Sequence changes in a nanobody against a PqqD family protein

Target, a PqqD family protein from Bacteroidales: MRIKEEYKVREMAGEHIVVMQGRYGVDMTKVIALNETSLWLWNRLQGREFGTDDVRDLLLGEYDVDAETAERDAQAWVARLKTCNLVEE

Starting nanobody (numbered sequentially): EVQLVESGGGLVQPGGSLTLSCAASGFTISDNFMAWYRQAPGKKRELVAGITSEGRPLYMDSVKGRFTISRDNAKNSVYLQMNSLRAEDTAVYYCATLDKEDERFGIRVYTVKLWGQGTLVTVSS

Backbone model:
Amino acid sequence: MRIKEEYKVREMAGEHIVVMQGRYGVDMTKVIALNETSLWLWNRLQGREFGTDDVRDLLLGEYDVDAETAERDAQAWVARLKTCNLVEE
Amino acid sequence: EVQLVESGGGLVQPGGSLTLSCAASGFTISDNFMAWYRQAPGKKRELVAGITSEGRPLYMDSVKGRFTISRDNAKNSVYLQMNSLRAEDTAVYYCATLDKEDERFGIRVYTVKLWGQGTLVTVSS
Repeated sequence: MRIKEEYKVREMAGEHIVVMQGRYGVDMTKVIALNETSLWLWNRLQGREFGTDDVRDLLLGEYDVDAETAERDAQAWVARLKTCNLVEE
Repeated sequence: EVQLVESGGGLVQPGGSLTLSCAASGFTISDNFMAWYRQAPGKKRELVAGITSEGRPLYMDSVKGRFTISRDNAKNSVYLQMNSLRAEDTAVYYCATLDKEDERFGIRVYTVKLWGQGTLVTVSS
């Protein structure tokens, strides 16, 4: 999967915002705020093909978490990206 | 009973200015992310500017430096000051409230809860 190239992170006084504006089927009624971890993952993965394993490996390499927690959090983060229509296959 | 009512739209020449107002009734906006959207003829409705409950503004690139969003929680109102208007700013402008719908794994989602009726801005020479 890839993060959609048209979506950019905007910084607003300590918040990082993605605005979903675009074509048919995009939910124009949503505004997405990323915390520091999600922003860090986003910046590492944008412009690249990736899967859940890549997200897990990034979490394991950067944060003090065990493998089970990293796998669960990676799956949840990827599921959030898909639910928010932030990625393409 | 719960509603948003926009006002201040009208006909203006390119380079001109308008101030849009949005008054909320039936609820208090103090905890809401408030936003202005616009819809030009034949186009999708798009976000123009937003403002957090703490007063931190967001602007889309097309309006940054020309538009200013503000809020007055005591008057339960949000404003959009539009300067240096261009023909491409012609649209129906909508006020909206966004609620924090979900926050999981560092991703917070705000979704529009309520739309205003809209106010027409026409920029024409």

All structures and binding effects here were computed rather than measured, and may be mistaken.

1. The binder received p.Leu58Gln in CDR2 and p.Phe105Tyr in CDR3. Leu58 had touched target Met12, and Phe105 target Leu41, Leu59, Asp73 and Trp77. The predicted verdict was an impaired binder. Gln58 still met Met12, but Tyr105 lay against target Ala76 instead. Added polarity may have suited these largely nonpolar surfaces poorly, though neither change was isolated.

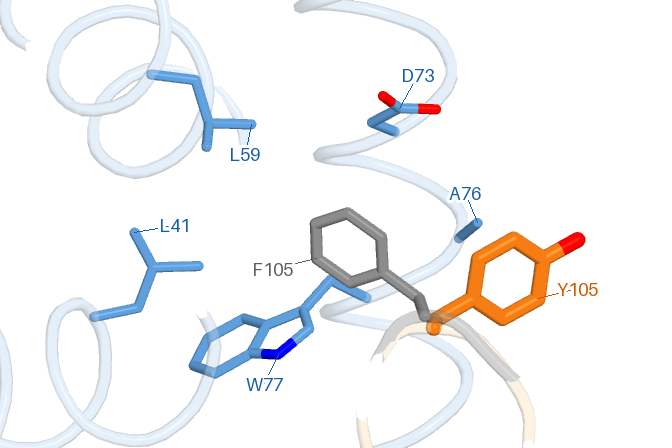
The p.Phe105Tyr change (old side chain gray, new orange), with target Leu41, Leu59, Asp73, Ala76 and Trp77 in blue. These views use one predicted model apiece and draw its polar contacts as dashes; the text follows the consensus of the predictions, so the two can differ.

2. In CDR3, p.Gly106Gln replaced a glycine whose backbone hydrogen-bonded to target Asn35 and Ser38. The prediction flagged it as probably looser than the parent sequence. Both bonds survived, but contacts with target Arg10, Gln21 and Ile32 were lost elsewhere, suggesting that accommodating a side chain here disturbed the wider fit.

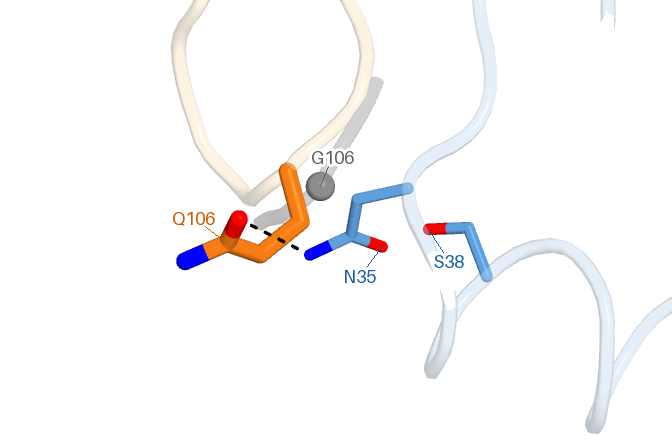
The p.Gly106Gln change beside target Asn35 and Ser38.

3. This candidate combined p.Tyr59Trp, p.Asp102Gln, p.Phe105Arg and p.Gly106Ile. Binder Tyr59 had lacked a steady partner, Asp102 had paired with target Arg80, Phe105 had covered the target's Trp77 patch, and Gly106 had bonded to target Asn35 and Ser38. The set was annotated as strongly affinity-reducing in the prediction. Gln102 lost the salt bridge, although binder Glu101 took it up, and Arg105 left the patch as Ile106 reached Trp77. Charge and bulk plausibly disrupted this stretch of CDR3.

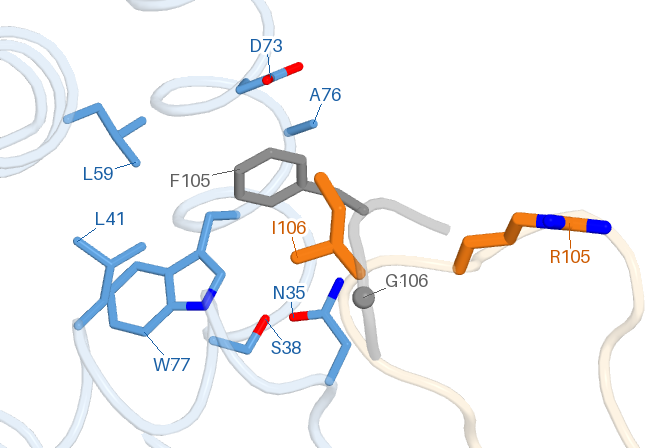
Changes p.Gly106Ile and p.Phe105Arg among target residues including Asn35, Ser38 and Trp77.

4. The CDR3 change p.Val112His replaced a valine that rested on target Thr29 and paired with it backbone to backbone. In this variant, the binder's modelled hold was weaker. Histidine bonded to Thr29 through its side chain instead, and the salt bridge from binder Asp102 to target Arg80 disappeared, perhaps because the larger ring displaced the loop.

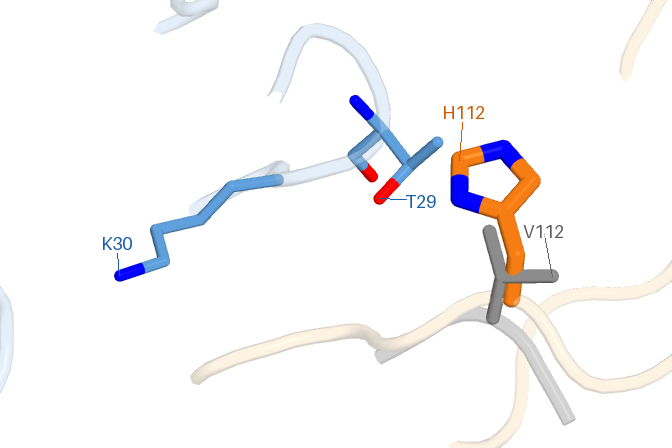
The p.Val112His change with target Thr29 and Lys30.

5. With p.Val109Trp, tryptophan replaced a CDR3 valine nestled against target Lys30 and Ile32. The computed verdict was a severely impaired binder. No reliable bound arrangement emerged, so new contacts could not be read. The indole was probably too large for a site flanked by backbone pairings.

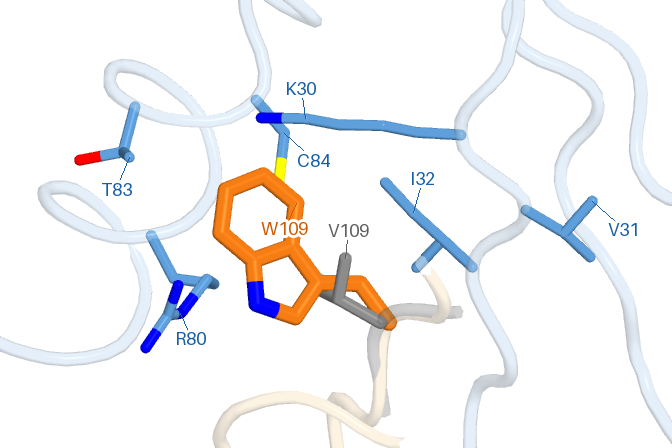
The p.Val109Trp change among target residues including Lys30, Ile32 and Cys84.

6. Four CDR3 changes came together: p.Arg104Leu, p.Phe105Gly, p.Arg108Lys and p.Val112Pro. On the target, the old residues had respectively grazed Arg80, covered the Trp77 patch, paired with Ala33 and paired with Thr29. Predicted binding was about the same as for the parent sequence, which was retained. The aromatic packing vanished, as did the backbone bond at 112, which proline cannot donate. Binder Tyr37 gained a bond to Thr29, possibly compensating.

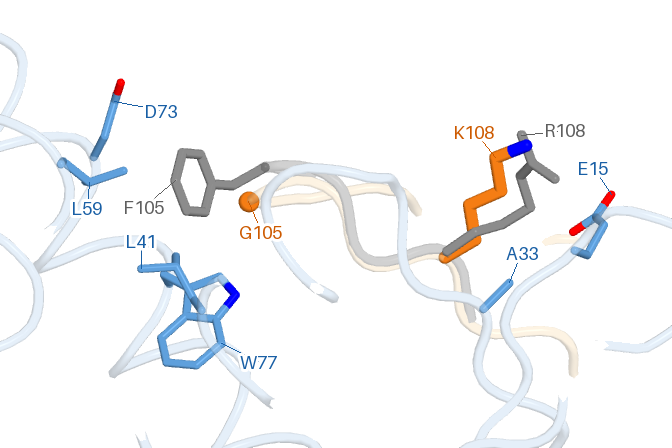
Changes p.Phe105Gly and p.Arg108Lys with target residues including Glu15, Ala33 and Trp77.

7. The change p.Asp102Ser removed the CDR3 carboxylate that formed a salt bridge with target Arg80. Its computed annotation was affinity-neutral, and it was not kept. Serine hydrogen-bonded to the same arginine, apparently an adequate substitute for the charge pair.

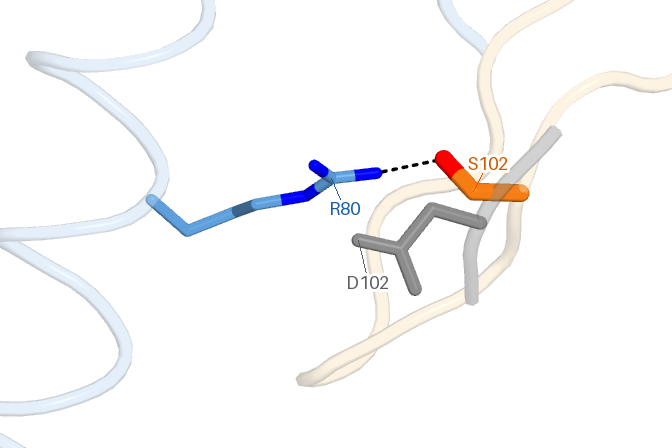
The p.Asp102Ser change beside target Arg80.

8. In CDR2, p.Pro57Gly replaced a proline that brushed target Met12. The binder's expected hold was essentially unchanged, and proline stayed. Glycine grazed target Ala13, and new hydrogen bonds formed elsewhere to target Ala13 and Arg80. Proline's rigidity seemed dispensable at this edge.

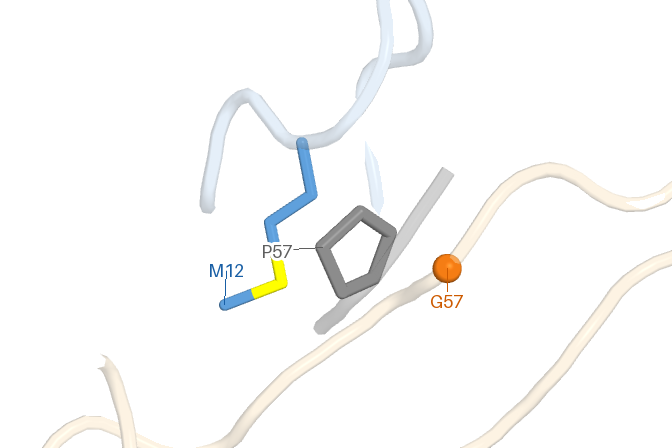
The p.Pro57Gly change near target Met12.

9. This candidate joined p.Pro57Leu, at that light contact with target Met12, to p.Arg108Thr, where CDR3 paired with the backbone of target Ala33. The predicted verdict was an improved binder, and it became the parent sequence. Leu57 remained peripheral and Thr108 kept the pairing. Binder Tyr37 engaged target Thr29 and binder Ile107 reached target Leu34, while binder Val109 lost its packing. Threonine's preference for extended strands may have helped, but the two changes were not separated.

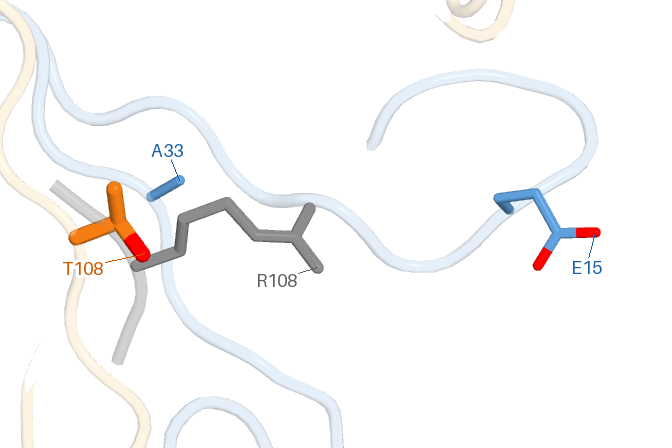
The p.Arg108Thr change with target Glu15 and Ala33.

10. Next came p.Leu57Pro, p.Asp102Ser, p.Phe105Tyr and p.Thr108Lys. On the target, Leu57 had skimmed Met12 and Ala13, Asp102 had paired with Arg80, Phe105 now rested on Ala76 and Arg80, and Thr108 had bonded to Ala33. The prediction flagged the set as probably looser than the parent sequence. Ser102 hydrogen-bonded to Arg80, but Tyr105 touched only Ala76 with its ring. Salt bridges to target Glu15 and Lys30 were lost elsewhere, which may have contributed.

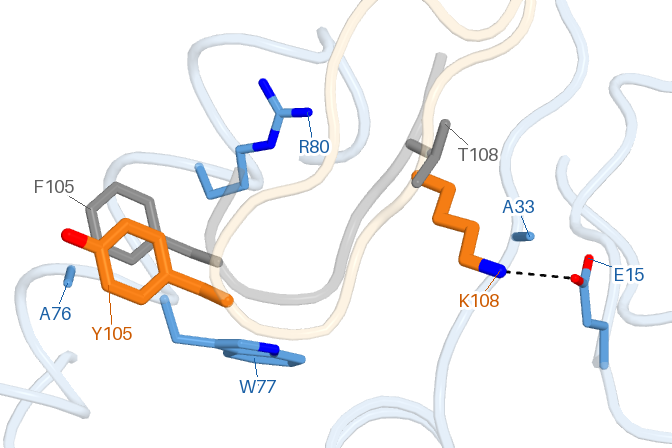
Changes p.Phe105Tyr and p.Thr108Lys with target residues including Ala33, Ala76 and Arg80.

11. The change p.Phe105Ala removed the CDR3 ring lying against target Ala76 and Arg80. It was predicted to be affinity-enhancing and was carried forward. Alanine kept both contacts and the backbone bond to target Ser38. A methyl group apparently supplied the useful packing, with less bulk to accommodate against the helix.

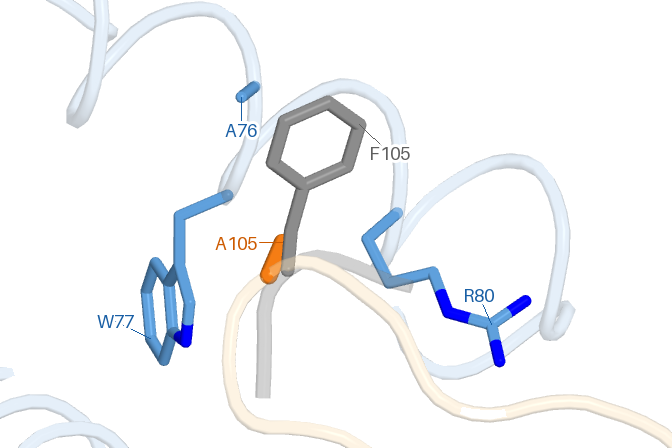
The p.Phe105Ala change beside target Ala76, Trp77 and Arg80.

12. The CDR3 pair p.Leu98Gly and p.Asp102Leu replaced a hydrophobic contact with target Val31 and the salt bridge to target Arg80. This variant's modelled hold was weaker. Gly98 had no steady partner, Leu102 bonded to Arg80 only through its backbone, and the binder shifted on the target. Either lost side-chain interaction could have been responsible.

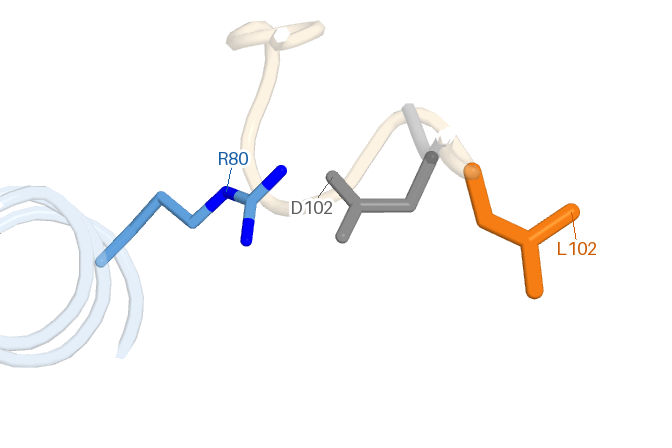
The p.Asp102Leu change near target Arg80.

13. This candidate carried p.Glu54Arg and p.Arg56Gly in CDR2, with p.Arg104Glu and p.Thr111Glu in CDR3. Glu54 had lacked a steady contact, while Arg56 had touched target Met12 and Ala13 and paired with target Glu15. Arg104 had lain against the likewise positive target Arg80, and Thr111 had brushed target Lys30. The computed verdict was an improved binder, which became the parent sequence. Arg54 stayed free and Gly56 gave up the salt bridge, while Glu104 kept the Arg80 contacts and Glu111 still grazed Lys30. Relief of charge repulsion at 104 was a plausible reason, though no candidate isolated it.

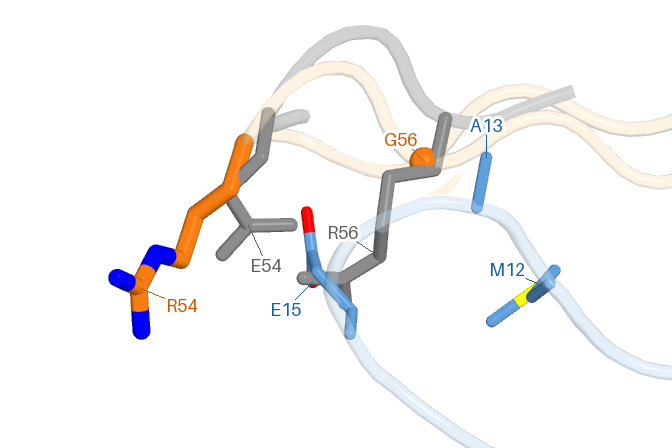
Changes p.Arg56Gly and p.Glu54Arg with target Met12, Ala13 and Glu15.

14. In CDR2, p.Gly56Glu added a side chain where glycine had skimmed target Met12 and Ala13. It was flagged in the prediction as probably looser than the parent sequence. Glutamate made fuller contact with both, so packing did not explain the result. Repulsion from nearby target Glu15 or loss of glycine's flexibility might have.

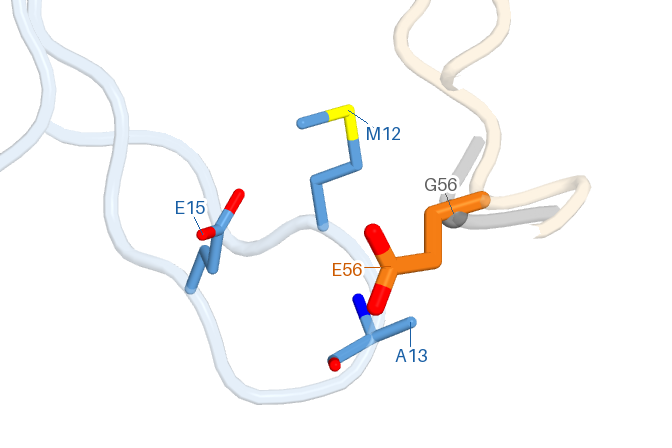
The p.Gly56Glu change beside target Met12, Ala13 and Glu15.

15. The changes p.Arg54Glu, p.Leu57Pro and p.Thr108Arg restored starting residues, alongside p.Glu103Asp. Arg54 had been free, Leu57 had brushed target Glu11 through Ala13, Thr108 had paired with target Ala33, and Glu103 had grazed target Arg80. The computed annotation was affinity-reducing. Arg108 kept the pairing and gained a salt bridge to target Glu15, while binder Glu101 lost one to target Lys30. The new charge pair apparently could not offset the combination's costs.

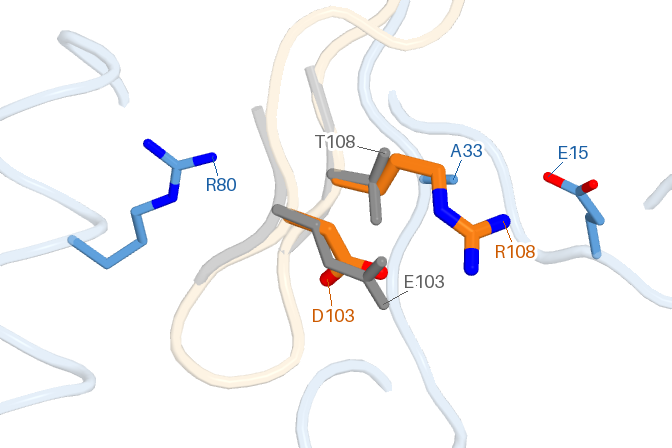
Changes p.Thr108Arg and p.Glu103Asp with target Glu15, Ala33 and Arg80.

16. Together, p.Asp102Gly and p.Val112Ala trimmed CDR3 residues that had paired with target Arg80 and lightly touched target Thr29. The binder's expected hold was weaker. Ala112 still grazed Thr29, but Gly102 offered Arg80 only a backbone bond, and binder Glu104 and Glu101 lost bonds to target Arg80 and Lys30, respectively. Erosion of this polar network was the likely cost.

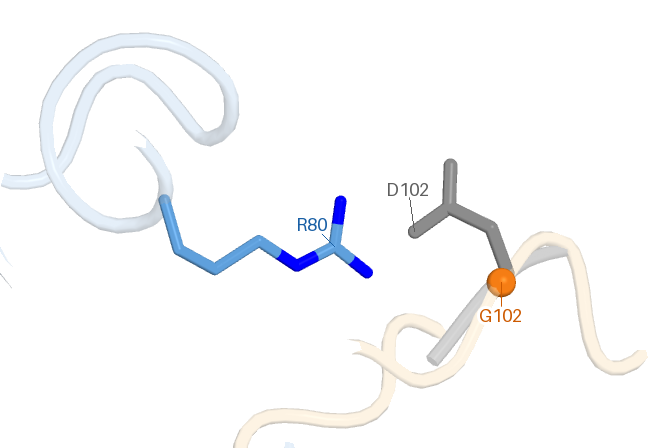
The p.Asp102Gly change beside target Arg80.

17. The CDR2 change p.Thr52Asn replaced a threonine resting on target Met12. The predicted verdict was an equivalent binder, and the parent sequence stood. Asparagine added hydrogen bonds to the Met12 backbone and target Glu15, while binder Glu101 lost its bridge to target Lys30. That loss, or the cost of stripping water from the amide, may have cancelled the gain.

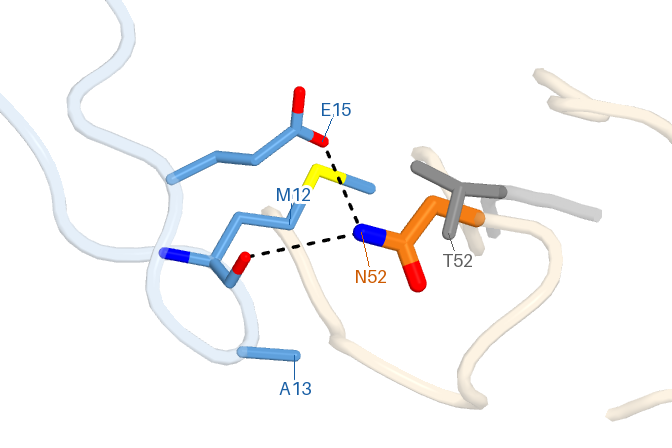
The p.Thr52Asn change with target Met12, Ala13 and Glu15.

18. With p.Tyr59Asp, an acid replaced a CDR2 tyrosine in glancing contact with target Arg10. The prediction flagged it as probably looser than the parent sequence. Aspartate also only grazed Arg10 and formed no salt bridge, so the contacts left the decline unexplained.

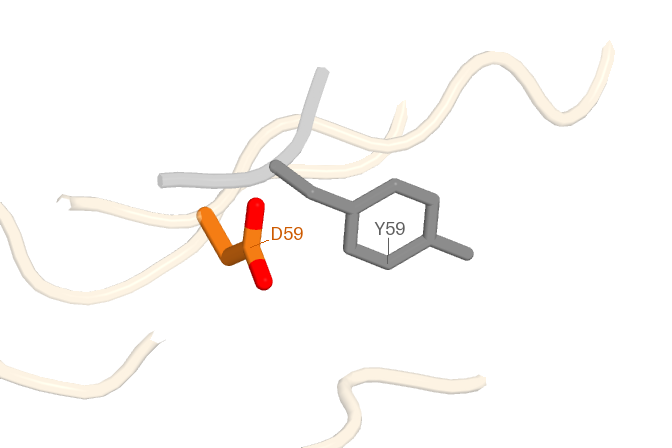
The p.Tyr59Asp change, with no target residue near enough to draw.

The best design was candidate 13, predicted to bind far better than the starting nanobody and modelled with a confident interface. It carried p.Glu54Arg, p.Arg56Gly, p.Pro57Leu, p.Arg104Glu, p.Phe105Ala, p.Arg108Thr and p.Thr111Glu.

Final sequence: EVQLVESGGGLVQPGGSLTLSCAASGFTISDNFMAWYRQAPGKKRELVAGITSRGGLLYMDSVKGRFTISRDNAKNSVYLQMNSLRAEDTAVYYCATLDKEDEEAGITVYEVKLWGQGTLVTVSS

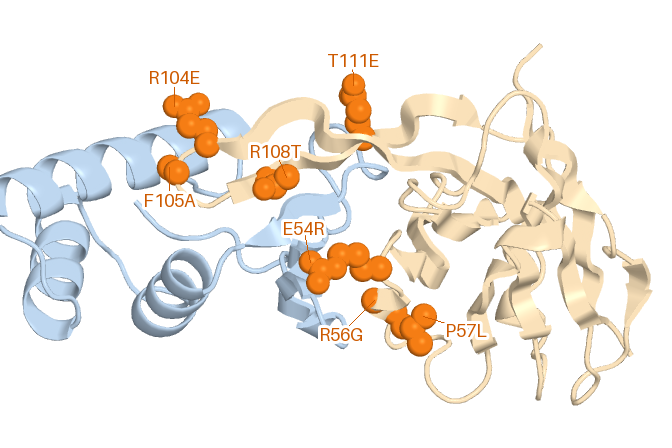
The final complex, with the target pale blue, the binder pale orange and side chains differing from the start as orange spheres.

The predictions favored a CDR3 that paired with the target backbone, joining binder Gly106, Thr108 and Tyr110 to target Asn35, Ala33 and Val31. Hydrophobic binder Ile107 sat against target Leu34, Trp77 and Arg80, and alanine was preferred to phenylalanine at binder 105. Acidic binder residues at 101, 102 and 104 complemented target Lys30 and Arg80, although a hydrogen-bonding serine also served at 102. Outside CDR3, binder Phe33, Thr52 and Leu58 supplied packing around target Met12, binder Asp61 paired with target Arg10, and binder Tyr37 bonded to target Thr29.

On the binder, the predictions disfavored bulk at 106 and 109, histidine at 112, acids at 56 and 59, and combinations that left 102 without a polar side chain. Overall they favored compact residues and compatible charges around the backbone pairing, while an extra hydrogen bond or salt bridge did not reliably improve computed binding.